Biochemist: The target is a KTSC domain-containing protein from Ferrovibrio, possibly just one domain of it: MALTKLVMNPVKSSNLSAVGYDPESKTMRVEFNGGARHDYSGITPEQFTDFMSAESKGKHFHKNFRSRSSKPVRDTD

The starting binder is a nanobody: QVQLVESGGGLVQVGGSLRLSCVVSGSFSIIRGMGWYRQAPGKRREMVADIFQNGMILYAGSVKGRFTISRDNAKKTSYLQMNNVKPEDTGVYYCRLISSGSYWGQGTQVTVSS

Where do they meet?

Structural biologist: Numbering sequentially along each chain, the binder's CDR2 lays F52, M56 and L58 across target N9, Y21, P23 and the helical F48, T49 and M52. Binder D50 hydrogen-bonds to target T49, and binder N54 to the backbone of target P10. Binder R32 in CDR1 and I98 in CDR3 meet target S53. All structures and binding effects here are predictions, presumably sensible guesses, and none is measured.

Biochemist: What does the first step, M56->E with I98->L, do to the binder?

Structural biologist: It is predicted to impair binding. M56 lay against target N9, F48 and M52, and I98 against target S53, but the variant cannot be placed reliably. A charge probably suits that greasy M56 site poorly.

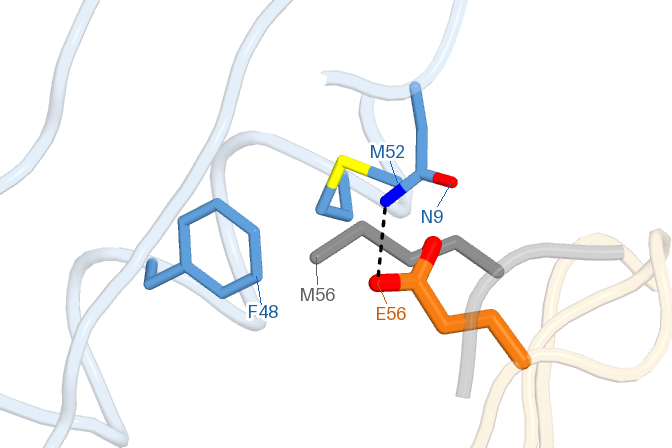
M56->E, with the old side chain gray, the new one orange, and target N9, F48 and M52 blue. These views use one predicted model apiece and draw its polar contacts as dashes; a bond that most other predictions lack is treated as absent in the text.

Biochemist: What about I30->T in CDR1 with S102->D in CDR3?

Structural biologist: Predicted binding improves, so this becomes the incumbent, the design that subsequent mutations build on. Neither position holds a target contact before or after. Binder R32 gains a hydrogen bond to the backbone of target S53, so the benefit may be indirect.

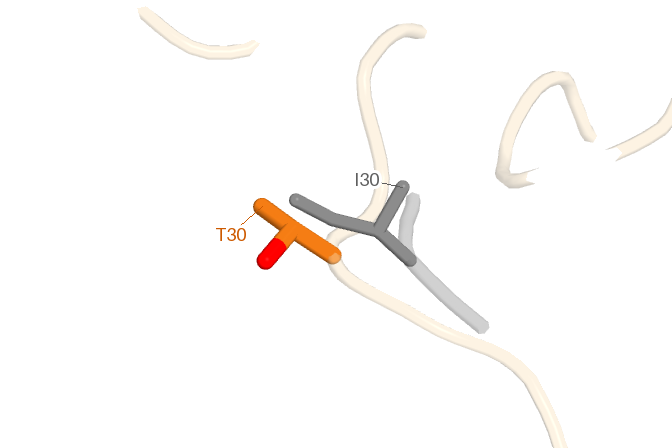
I30->T, with no target residue near enough to show.

Biochemist: And D50->N with I57->A, in CDR2?

Structural biologist: These are predicted to improve binding, and both are kept. N50 retains the hydrogen bond to target T49, while position 57 stays off the target. Shedding a charge near acidic target residues might help, but the contacts don't explain the gain.

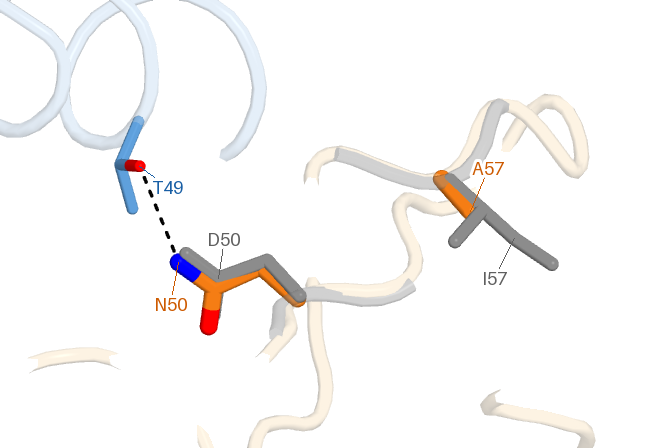
D50->N and I57->A beside target T49.

Biochemist: How do N50->R and N54->D fare?

Structural biologist: They are expected to impair binding severely. The asparagines bonded to target T49 and P10; now no dependable arrangement emerges. Arginine may be too long, and aspartate cannot donate a hydrogen bond as asparagine can.

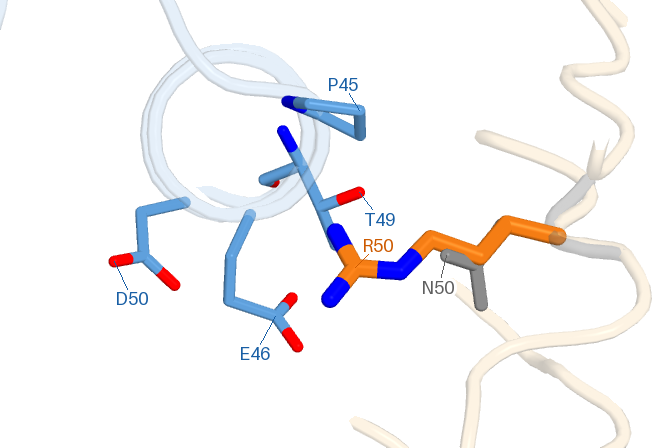
N50->R, overlaid on the earlier pose, with target P45, E46, T49 and D50.

Biochemist: Suppose N54->Y comes with M56->E?

Structural biologist: That impairs predicted binding. Y54 gives up the bond to target P10, and E56 touches target N9 and M52 instead of N9 and F48. Binder F52 also loses target F48, and new contacts from binder M47 and L58 apparently don't compensate.

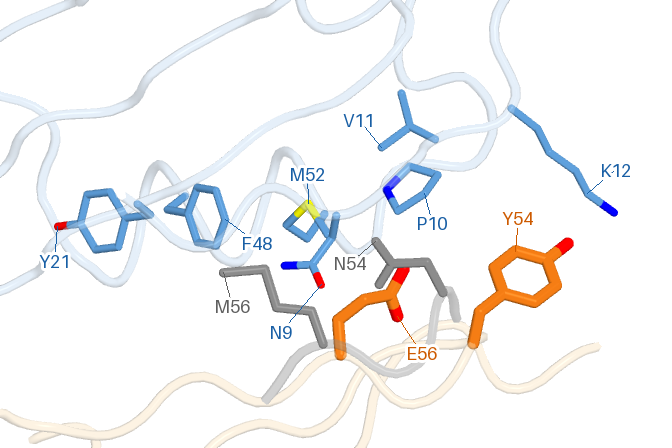
N54->Y and M56->E among target N9, P10, F48 and M52.

Biochemist: What happens with L58->K and I98->V?

Structural biologist: Modelled binding is greatly impaired. L58 rested on target Y21, P23 and P45, and I98 on target S53; the variant's placement is uncertain. Those nonpolar rings plausibly prefer leucine to a charged lysine.

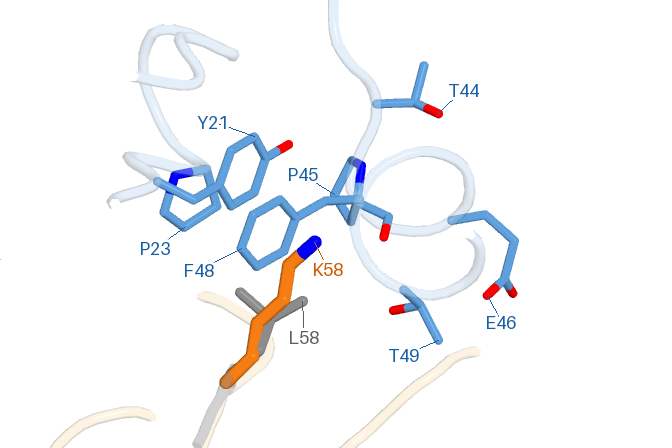
L58->K, overlaid on the earlier pose, near target Y21, P23 and P45.

Biochemist: And N50->T with L58->V?

Structural biologist: This step is predicted to impair binding. T50 touches target T49 without the hydrogen bond, and V58 trades target P23 for F48. Either shorter side chain could be responsible, despite added contacts from binder R32 and F52.

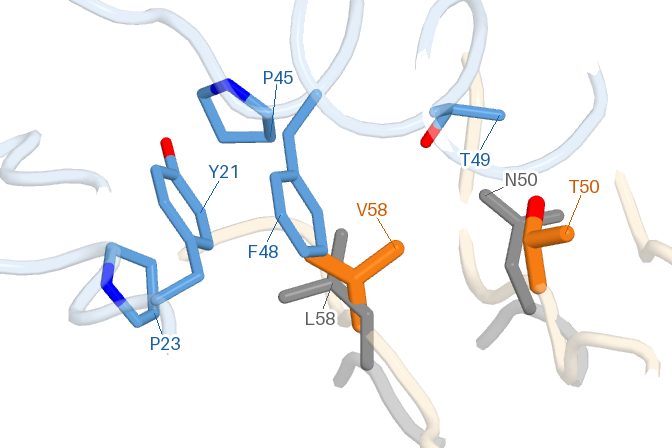
N50->T and L58->V with target Y21, P23, P45, F48 and T49.

Biochemist: What of F52->Y with L58->P?

Structural biologist: A large impairment is predicted. F52 sat on target F48, T49 and M52, and L58 on the neighbouring rings, but no trustworthy complex results. Proline could distort CDR2, though this pair cannot separate the two effects.

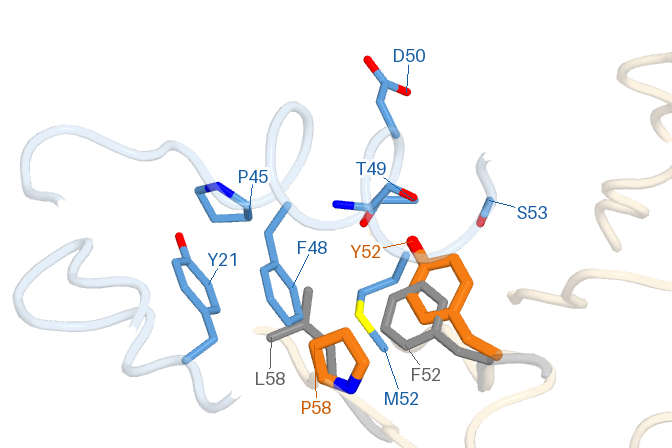
F52->Y and L58->P, overlaid on the earlier pose, near target Y21, F48, T49 and M52.

Biochemist: How about G33->P in CDR1 with F52->M?

Structural biologist: Together they sharply impair computed binding. G33 only grazed target S53, while F52 covered the helix; the new contacts can't be assigned. Losing the flat ring or stiffening CDR1 might be the cause.

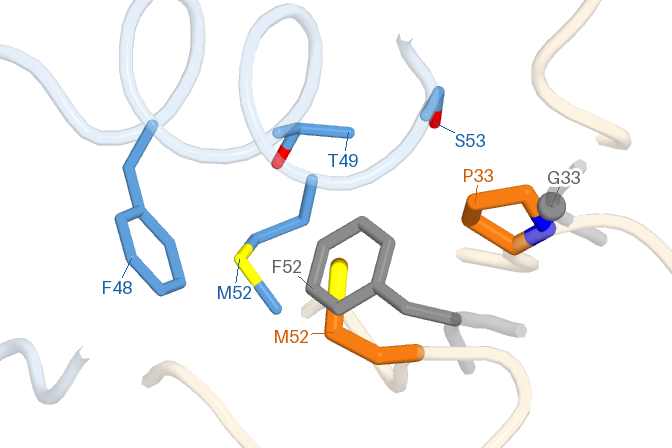
G33->P and F52->M with target F48, T49, M52 and S53.

Biochemist: And M56->Y with R96->Y in CDR3?

Structural biologist: Binding is predicted to be heavily impaired. M56 fitted against target N9 and F48, and R96 brushed target T49. The variant finds no convincing fit, perhaps because there is little room for a rigid ring.

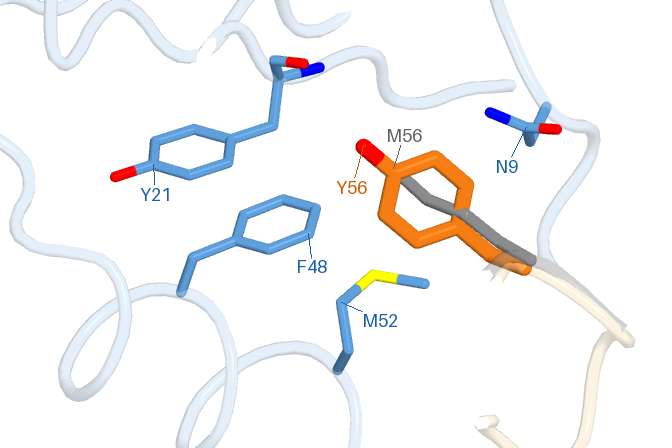
M56->Y, overlaid on the earlier pose, with target N9, Y21, F48 and M52.

Biochemist: What does L58->P do alone?

Structural biologist: It is predicted to impair binding greatly. Leucine's contacts with target Y21, P23 and P45 give way to a glancing touch on target F48. With the valine and lysine variants, this suggests the site needs both reach and nonpolar character.

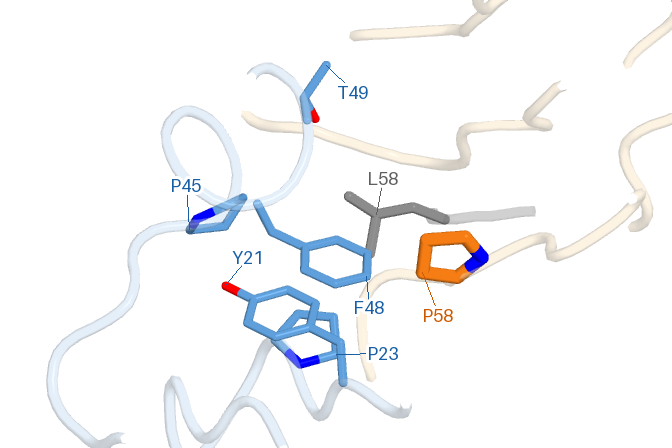
L58->P facing target Y21, P23, P45 and F48.

Biochemist: What about F52->Y with its neighbour, Q53->D?

Structural biologist: Predicted binding is essentially unchanged, so the incumbent stays. Y52 keeps the ring's contacts and adds a hydrogen bond to target T49, while D53 turns a faint contact with target K57 into a salt bridge. Binder R32 loses its backbone bond, however, possibly cancelling those gains.

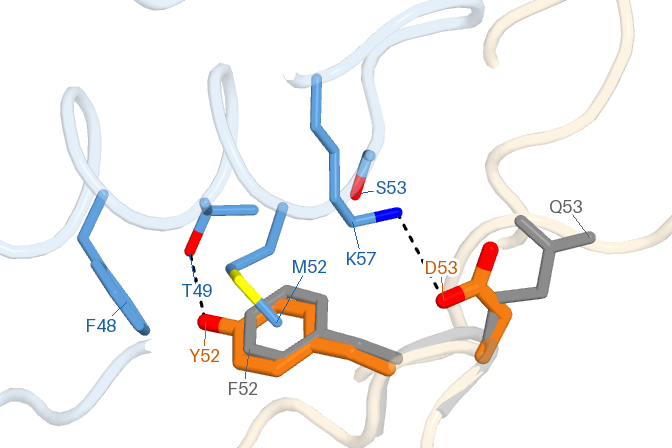
F52->Y and Q53->D with target F48, T49, M52 and K57.

Biochemist: And R32->M with N54->Y?

Structural biologist: The prediction is badly impaired binding. M32 still lies against target S53 and E55 but lacks arginine's hydrogen bond. Y54 leans on target K12 instead of bonding to target P10. Packing seems a poor substitute for these two backbone bonds.

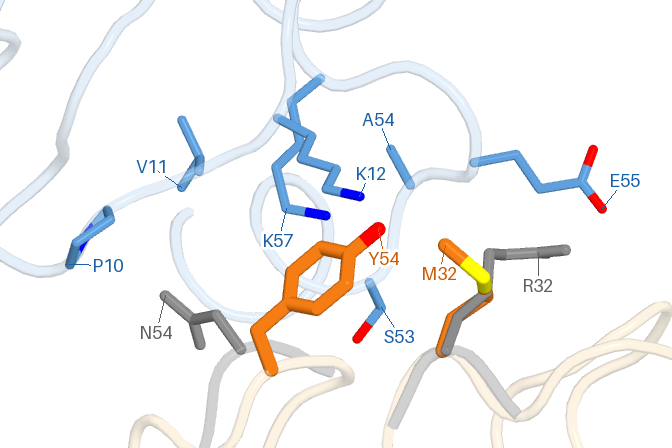
R32->M and N54->Y with target P10, K12, S53 and E55.

Biochemist: How does G33->S do with Y59->R in CDR2?

Structural biologist: Modelled binding stays about level, and neither is kept. S33 hydrogen-bonds to target S53, which glycine hardly reached, but binder N50 loses its bond to target T49, perhaps an even trade. R59 drops tyrosine's marginal contact with target P23.

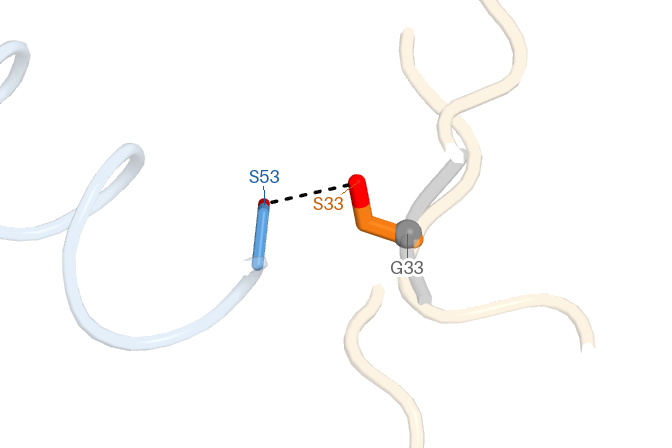
G33->S beside target S53.

Biochemist: What about M56->E by itself?

Structural biologist: That mutation strongly impairs predicted binding. Glutamate keeps the contact with target N9 and adds a hydrogen bond there, but leaves target F48. Methionine's nonpolar contact with that ring appears to be worth more.

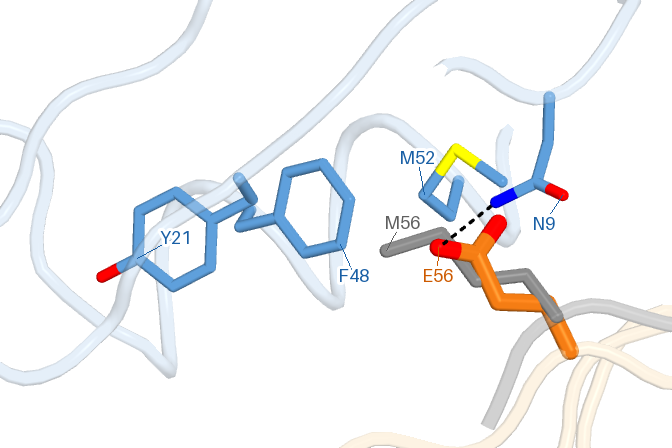
M56->E with target N9, Y21, F48 and M52.

Biochemist: And R96->H with I98->L?

Structural biologist: They are expected to impair binding substantially. H96 loses a light touch on target T49, while L98 meets target S53 as isoleucine did. Such small contact changes don't account for the drop.

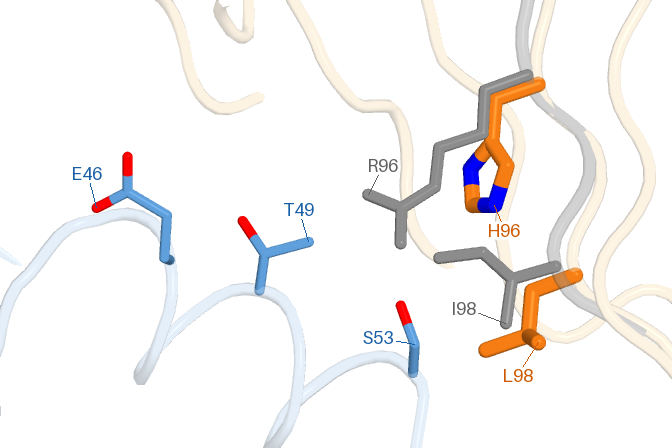
R96->H and I98->L near target E46, T49 and S53.

Biochemist: What does G33->L do?

Structural biologist: It is predicted to improve binding and joins the incumbent. Leucine settles against target S53, which glycine merely skimmed, and binder R32 gains contact with target A54. The side chain probably fills spare space beside the helix.

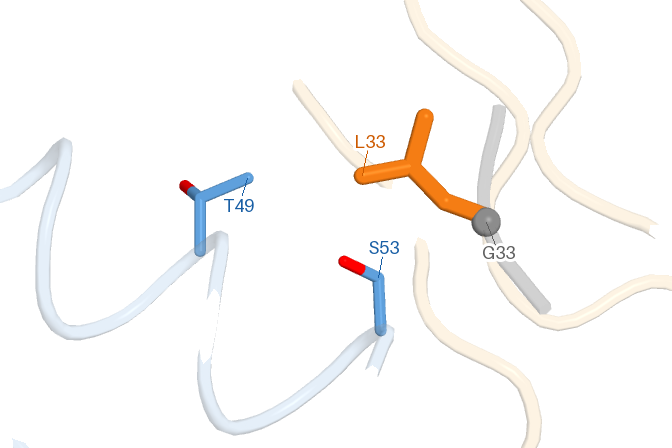
G33->L beside target T49 and S53.

Biochemist: Which design comes out best overall?

Structural biologist: The one carrying I30->T, G33->L, D50->N, I57->A and S102->D, predicted to bind far better than the start, with a confidently modelled interface: QVQLVESGGGLVQVGGSLRLSCVVSGSFSTIRLMGWYRQAPGKRREMVANIFQNGMALYAGSVKGRFTISRDNAKKTSYLQMNNVKPEDTGVYYCRLISSGDYWGQGTQVTVSS

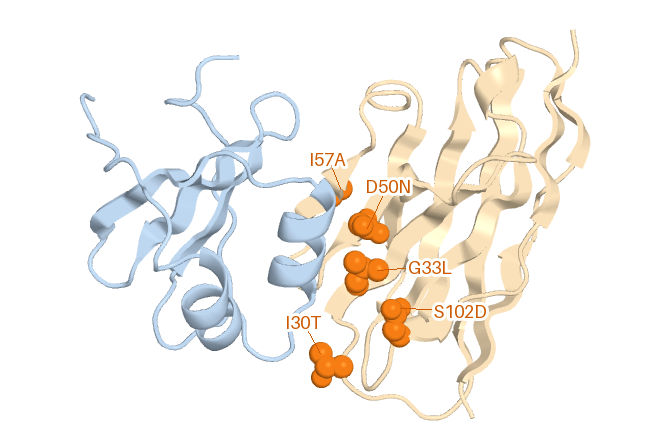
The final complex, with the target pale blue, the binder pale orange and the mutated side chains as orange spheres.

Biochemist: So what does this target want from a binder?

Structural biologist: The predictions favor a nonpolar CDR2 core: an aromatic ring at 52 on the target helix, methionine at 56 against target F48, and leucine at 58 over target Y21, P23 and P45. Around it, they favor hydrogen bonds from binder R32, N50 and N54, with binder L33 and I98 against target S53. The evidence is most direct at 33, 56 and 58, since the other positions changed only in pairs.

They argue against glutamate at 56 and proline at 58 and, less directly, against charging or shortening 58, replacing the backbone-bonding residues, or altering R96 and I98. An extra hydrogen bond or salt bridge brings no predicted gain here when an existing contact is lost along with it.